Biochemist: The target is a VCBS repeat-containing protein from an unclassified Acinetobacter, possibly just one domain of it: MNQQGPSKAAEQLQQAVHSYTQDQATYLKAFDDLNGDGVDDAVVLLQGPDWCGSGGCTMLIFRGLDQQEFQLVNKVTVAGPQIYVLSATSQGWKNLAVYSKGNGTVVLKFNGQAYPSNPSLLPKETAKFAPESFKLLIGQD

The starting design is a 65-residue minibinder: QDAFDRYVRALFAEAFARLERGEDVEALDAELNRLIDAGSPKKRRKFQRDLQDFDYLSGEVARRQ

Co-folded model of the target and the binder:
């Protein structure tokens, strides 16, 4: 079986995630150009008992840099299992939507420095998104 | 366990107590996040479940108002 290893982006993301966790936790990942600069960014949902609690798991957002390096933007607690990207933007970054246990789906808007860190404090999104205005990044629906 | 661990656990205990009393927890939550993120990756991993549980409970309390 002749199989190429992970893409350079996946390898570089693994290094960035490992730098943060320093463990062998598995994670889910998705790439998207969140800030519109033509370079894919990444969203990570950490898995396992160290990174998941009562309401969800730790989500990490990485900005993609030249040469497929990744820089941590911020972490979001109590996220998942579904994460979507929306076509609407805030401060130059696409909005994200995450499931918030006990609350519903909430919208995370970039404020110029970070996405909101605790989705459970955000209002439930009650409007339906048009099919063309969102995409599932992580999870199943 | 070392002095960092004792301090972080004491802050969590106070933060949970404030939540039970209906008091504002924003400053303690910010301090906990800052300390845990500034810590070594081992310390980040050690306290993630506590942070997750606190953040989840804070949302539940906020919605009961």

Where do they meet?

Structural biologist: The binder's third helix lies along the target's Pro49–Thr58 loop and Thr77–Val78, reaching from Tyr20 to Asn118 and Ser120. Its second helix contacts the target's Lys75. All structures and binding effects here are computed, not measured. Each trial is compared with the template, the best design so far.

Biochemist: Binder Pro41, in the third helix, rests against target Gln22. Would p.Pro41Leu help or hurt the interaction?

Structural biologist: Hurt, the prediction says. Leucine still meets Gln22, but binder Gln48 loses its hydrogen bond to target Thr58. Proline's rigidity may help position the helix.

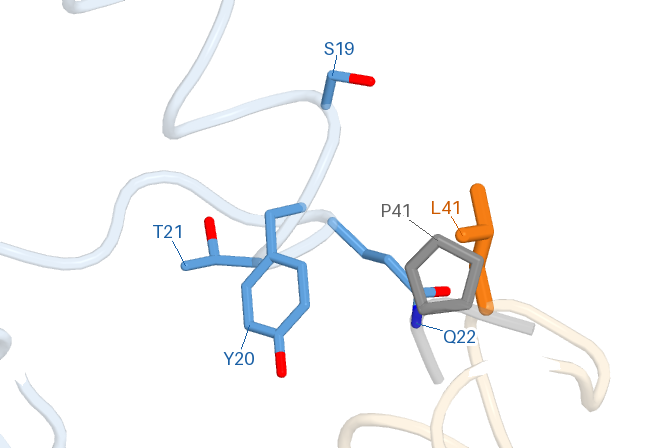
The p.Pro41Leu site near target Tyr20 and Gln22, with the old side chain gray, the new one orange and target residues blue. In every panel, a dashed line is a polar contact in that particular model; the discussion ignores those that don't recur across predictions.

Biochemist: Binder Arg44 lies against target Tyr20 and hydrogen-bonds to its backbone. Binder Gln52 contacts target Cys57 and Thr77 and hydrogen-bonds to Thr58 and the Val78 backbone. Evaluate p.Arg44Trp with p.Gln52Trp: better, worse or equivalent?

Structural biologist: A far worse binder, as modelled, with no reliable placement on the target. Two bulky rings may crowd these polar contacts, though their effects cannot be separated.

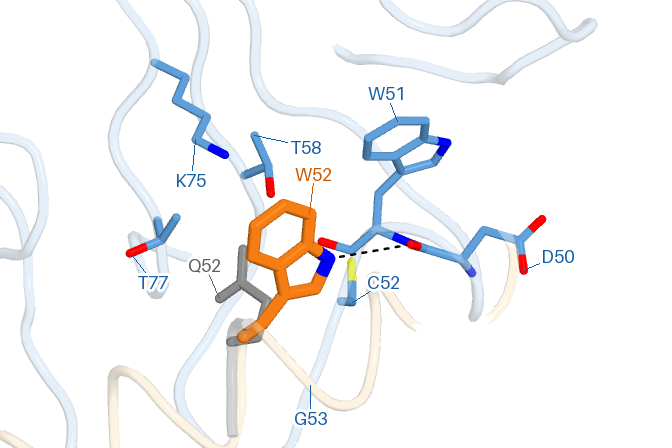
The p.Gln52Trp site near target Trp51, Thr58 and Thr77.

Biochemist: Binder Asp37 forms a salt bridge with target Lys75. What happens to affinity when p.Asp37Ala accompanies p.Gln52Trp?

Structural biologist: Predicted affinity falls sharply. Ala37 makes no lasting contact. Trp52 spreads across the target's Trp51–Gly53 and still bonds to Thr58, but not to Val78. Either the missing charge or the added bulk could be responsible.

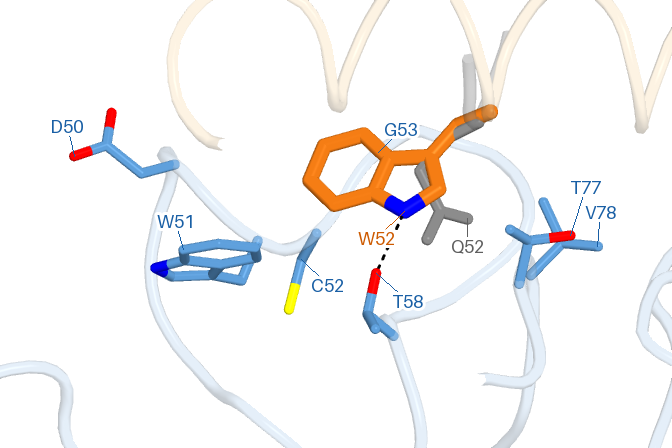
The p.Gln52Trp site near target Trp51, Gly53 and Val78.

Biochemist: Binder Arg49 hydrogen-bonds to the backbone of target Pro49. If we make p.Arg49Gln, do we lose affinity?

Structural biologist: No, predicted affinity is about the same. Glutamine keeps that bond and adds one to the target's Cys52 backbone, so a neutral donor seems sufficient. With no clear gain, the template stays.

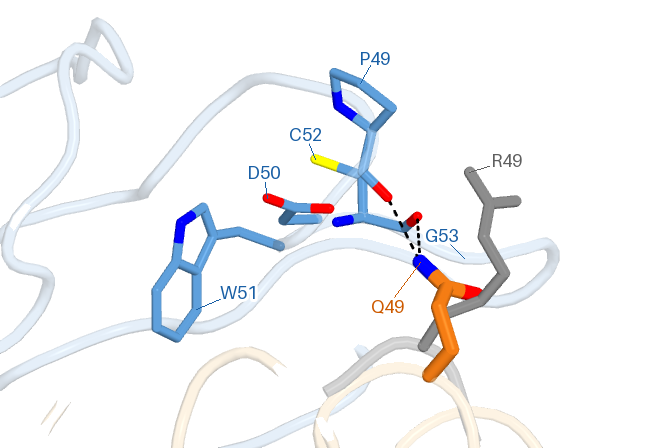
The p.Arg49Gln site near target Pro49 and Cys52.

Biochemist: Binder Gly59 just grazes target Ser120 and Leu121. What would you expect from p.Gly59Pro?

Structural biologist: Expect much weaker binding; no dependable arrangement emerges. Proline lacks the amide hydrogen a helix needs and probably distorts this one.

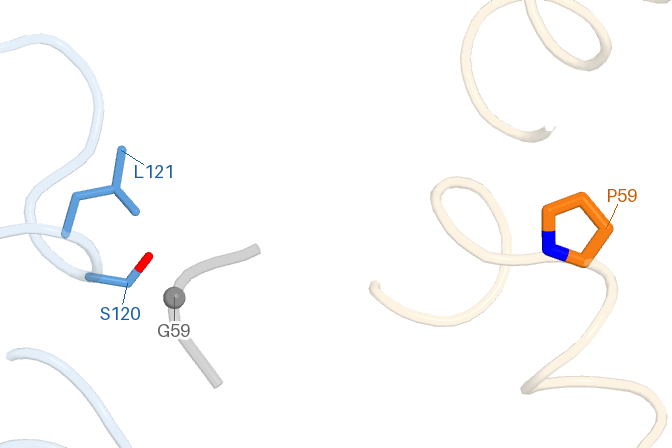
The p.Gly59Pro variant overlaid on the template's pose, near target Ser120 and Leu121.

Biochemist: Binder Gln48 sits against target Trp51 and hydrogen-bonds to Thr58, while binder Ala62 brushes target Leu121. Would p.Gln48Arg with p.Ala62Val help or hurt?

Structural biologist: Hurt badly, in the model, leaving the binder's position uncertain. Arginine would bring positive charge near target Lys75, and branched valine suits helices less than alanine. Either might matter.

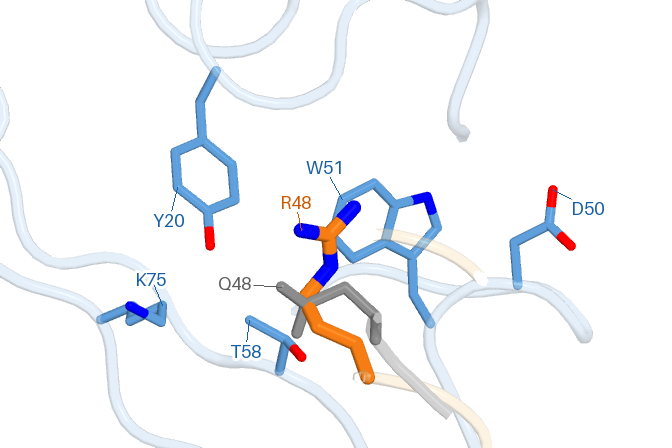
The p.Gln48Arg site near target Trp51, Thr58 and Lys75.

Biochemist: Return to binder Asp37, the partner of target Lys75. Is p.Asp37Tyr alone better, worse or equivalent?

Structural biologist: A worse binder, by prediction. Tyrosine contacts and hydrogen-bonds to target Tyr20, but the salt bridge disappears, as does binder Gln48's bond to target Thr58. The charge pair appears more valuable than the aromatic contact.

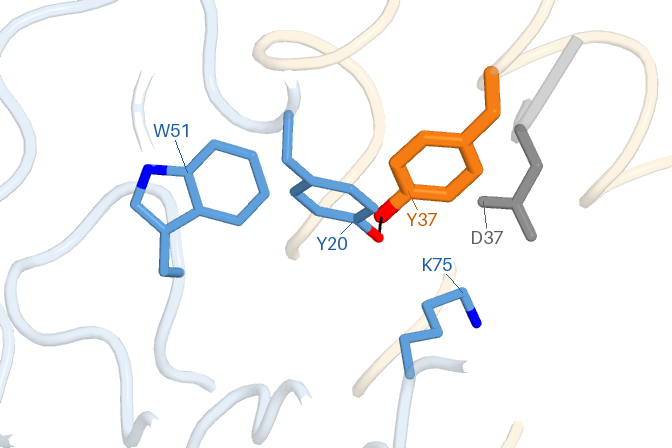
The p.Asp37Tyr site near target Tyr20 and Lys75.

Biochemist: Binder Tyr56 covers target Ser54, Gly55 and Lys101. What happens to affinity with p.Tyr56Leu?

Structural biologist: Computed affinity holds roughly steady. Leucine retains only the Gly55 contact, suggesting the ring's extra reach adds little. The template keeps tyrosine.

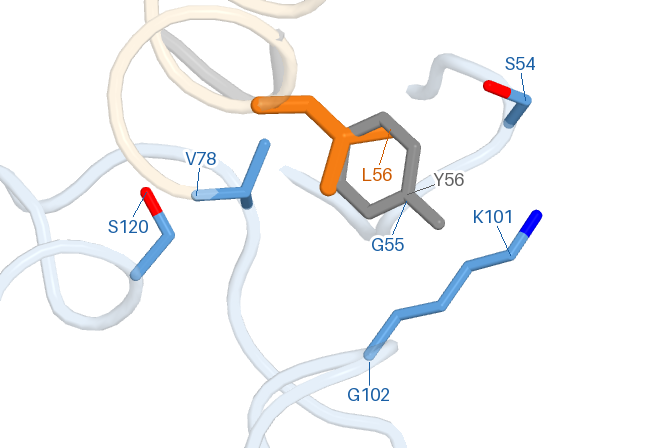
The p.Tyr56Leu site near target Ser54, Gly55 and Lys101.

Biochemist: Binder Asp55 hydrogen-bonds to target Thr77, nestles against Asn118, and makes backbone hydrogen bonds with Asn118 and Ser120. Do we lose affinity with p.Asp55Gln?

Structural biologist: Yes, predicted affinity falls. Glutamine keeps the Thr77 and Ser120 bonds but loses the one to Asn118. A neutral amide may accept hydrogen bonds here less well than a carboxylate.

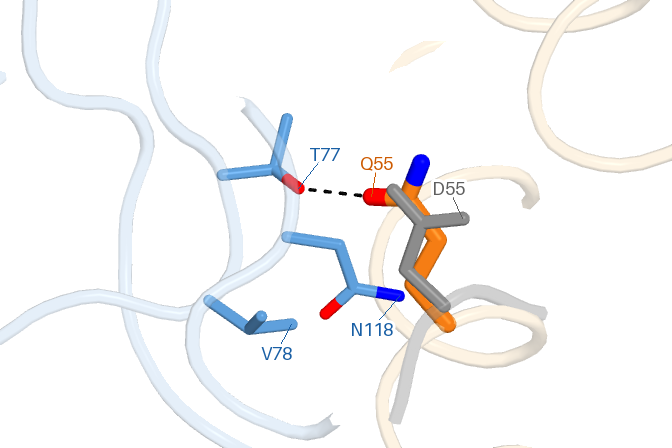
The p.Asp55Gln site near target Thr77 and Asn118.

Biochemist: Binder Ser58 also hydrogen-bonds to target Asn118. What would you expect from p.Ser58Asp?

Structural biologist: Expect much weaker binding, with no convincing fit found. Aspartate is larger, cannot donate a hydrogen bond as serine does, and might repel the binder's own Asp55.

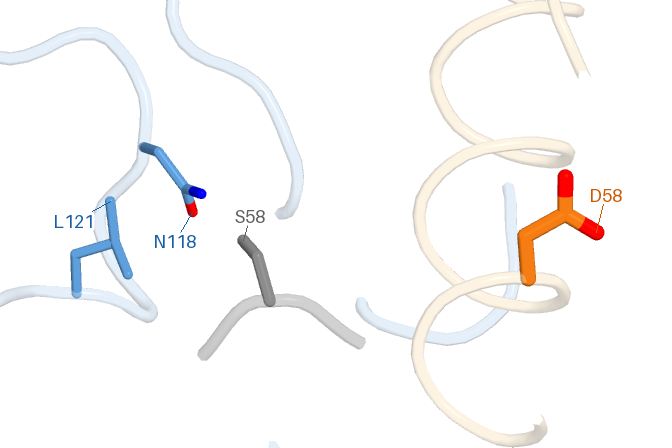
The p.Ser58Asp variant overlaid on the template's pose, near target Asn118 and Leu121.

Biochemist: Take binder Asp55, bonded to target Thr77, Asn118 and Ser120, and binder Gly59, at the edge of Ser120. Would p.Asp55Ala with p.Gly59Ser help or hurt?

Structural biologist: Hurt greatly, as computed. Ala55 meets target Val78 but loses the Thr77 and Asn118 bonds, while Ser59 only skims target Gly102 and Ser120. Removing the carboxylate is a plausible cause, though serine may contribute.

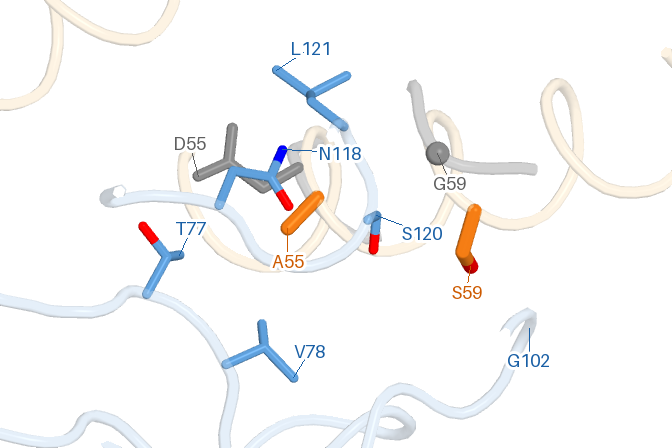
The p.Asp55Ala and p.Gly59Ser sites near target Thr77, Asn118 and Ser120.

Biochemist: Binder Leu57, unlike Asp55, has no persistent target contact. Evaluate p.Asp55Glu with p.Leu57Ala: better, worse or equivalent?

Structural biologist: A better binder, by prediction, and the new template. Glu55 preserves aspartate's bonds, Ala57 stays off the interface, and binder Gln48 gains a hydrogen bond to target Lys75. The longer acid may let the helix settle differently, but neither substitution can be credited alone.

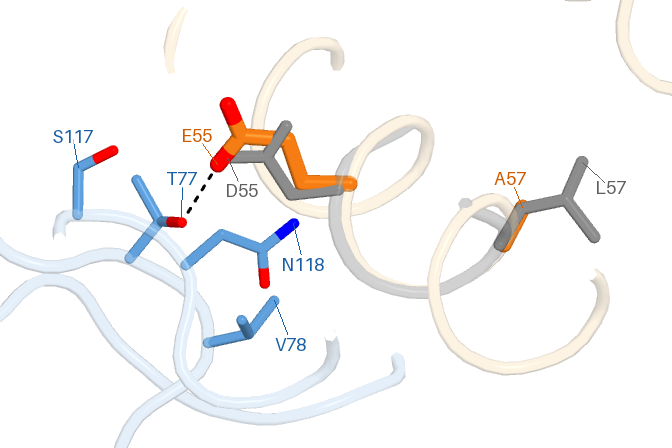
The p.Asp55Glu and p.Leu57Ala sites, with target Thr77 and Asn118.

Biochemist: In this template, binder Leu51 lightly touches target Lys75 and Thr77. Binder Gln52 hydrogen-bonds to the target backbone at Trp51, Gly56 and Val78. What happens with p.Leu51Asp plus p.Gln52Lys?

Structural biologist: Predicted affinity drops steeply, and no trustworthy complex forms. Both add charges that may be costly to bury, and lysine cannot accept hydrogen bonds as glutamine can.

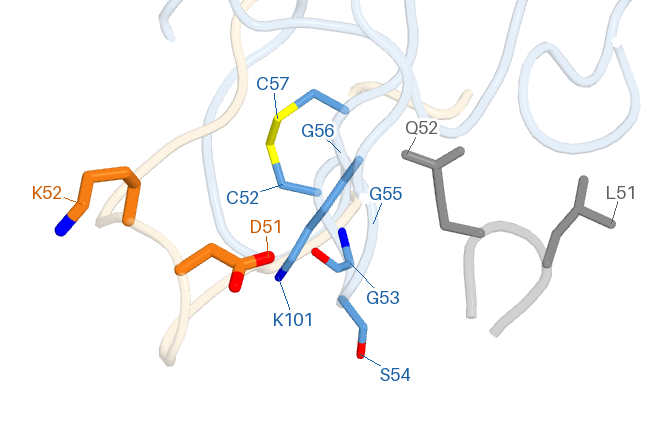
The p.Leu51Asp and p.Gln52Lys variant overlaid on the template's pose, near target Cys52–Cys57.

Biochemist: Binder Gly39 is in a loop, without lasting target contact, and binder Arg44 still holds target Tyr20. Do we lose affinity with p.Gly39Ala plus p.Arg44Pro?

Structural biologist: Yes, modelled affinity falls. Ala39 stays clear of the target, while Pro44 gives up Tyr20 and displaces binder Pro41 as the contact for target Gln22. The lost hydrogen bond could explain it, as could backbone strain from either substitution.

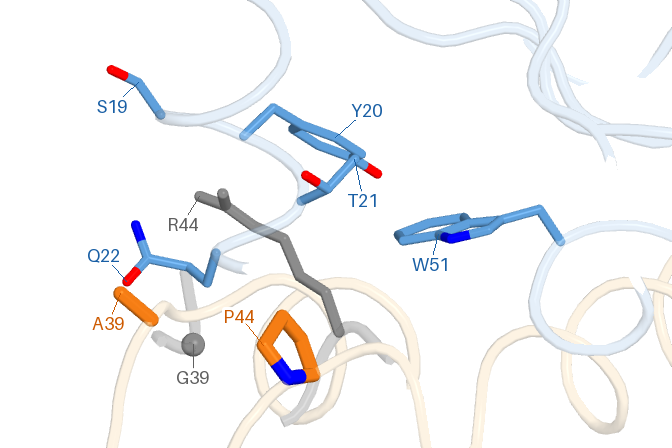
The p.Arg44Pro and p.Gly39Ala sites, with target Tyr20 and Gln22.

Biochemist: Besides its bonds to the target backbone, binder Gln52 leans on target Cys57 and Thr77. What would you expect from p.Gln52Asn?

Structural biologist: Expect stronger binding, probably; this becomes the template. Asparagine keeps the bond to the target's Trp51 backbone, lies against Thr77 and Val78, and bonds to Thr58, which binder Gln48 now only touches. Binder Arg45 also gains a salt bridge with target Asp23. The shorter amide seems to fit more snugly, despite losing the Gly56 and Val78 bonds.

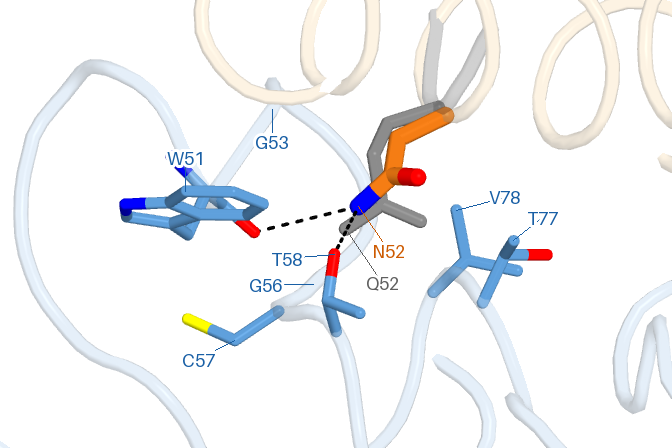
The p.Gln52Asn site near target Trp51, Thr58 and Val78.

Biochemist: Binder Phe12, in the first helix, makes no regular target contact. Binder Glu55 bonds with target Thr77, Asn118 and Ser120. Would p.Phe12Leu with p.Glu55Phe help or hurt?

Structural biologist: Hurt severely, in the prediction. Leu12 remains off the interface. Phe55 adds contacts with target Val78 and Ser117 but cannot hydrogen-bond to Thr77, and the salt bridge to target Asp23 goes. The ring may be shifting the helix, though this pair alone cannot show that.

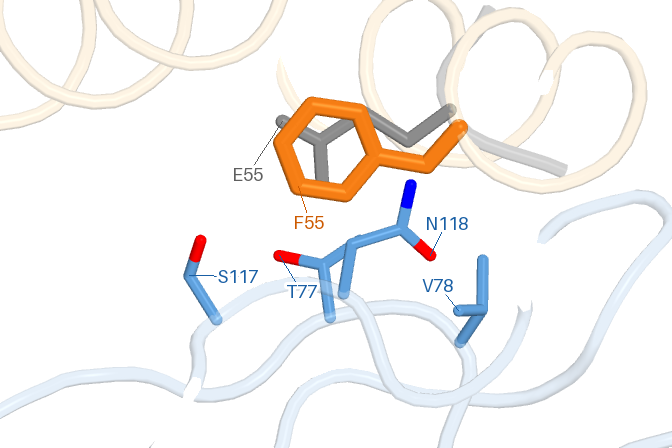
The p.Glu55Phe site near target Thr77, Ser117 and Asn118.

Biochemist: Then evaluate p.Glu55Phe by itself, replacing that same bonded acid: better, worse or equivalent?

Structural biologist: A far worse binder, as computed, so this substitution suffices without p.Phe12Leu. The ring touches target Thr77, Val78 and Asn118, but the Thr77 and Asn118 hydrogen bonds vanish, along with the Asp23 salt bridge. Nonpolar bulk apparently cannot replace the carboxylate.

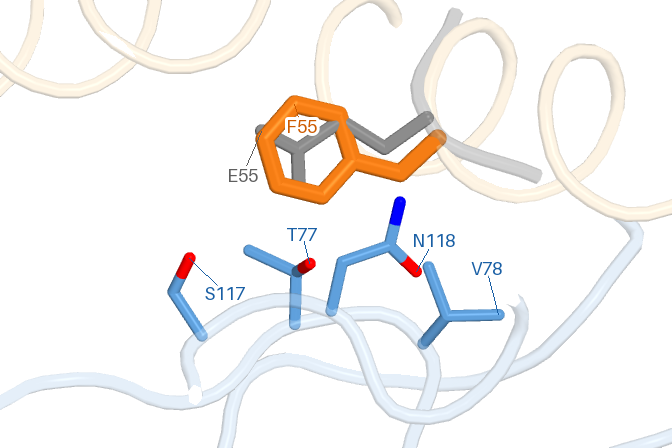
The p.Glu55Phe site near target Thr77, Val78 and Asn118.

Biochemist: Which design is best overall?

Structural biologist: The one carrying p.Gln52Asn, p.Asp55Glu and p.Leu57Ala. It is predicted to bind far better than the start, with a confidently modelled interface: QDAFDRYVRALFAEAFARLERGEDVEALDAELNRLIDAGSPKKRRKFQRDLNDFEYASGEVARRQ

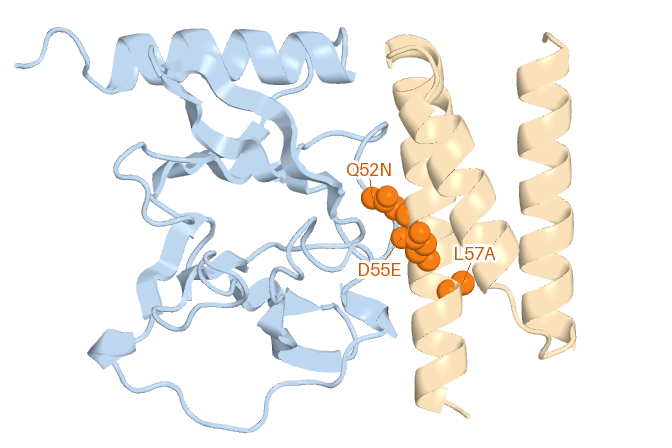
The final complex, with the target pale blue, the binder pale orange and side chains differing from the start as orange spheres.

Biochemist: So what does this target want from a binder?

Structural biologist: The predictions favor a helix with well-fitted polar side chains. At binder position 52, they prefer a short amide between target Trp51, Thr58 and Val78. At 55, they prefer an acid facing target Thr77, Asn118 and Ser120. They also favor Asp37 opposite target Lys75, Pro41 beside Gln22, and serine over aspartate at 58.

The best design retains binder Arg44 on target Tyr20 and Gln48 on Trp51 and Lys75, though these were changed only in pairs. Binder Arg45, Asp53 and Arg63 add polar contacts but were never varied. Position 49 tolerates glutamine, and 56 leucine.

The predictions argue against removing the charge at 37 or 55, placing proline at 59 and, less certainly, putting tryptophan or lysine at 52. On this surface, extra nonpolar contact does not appear to repay lost hydrogen bonds and salt bridges.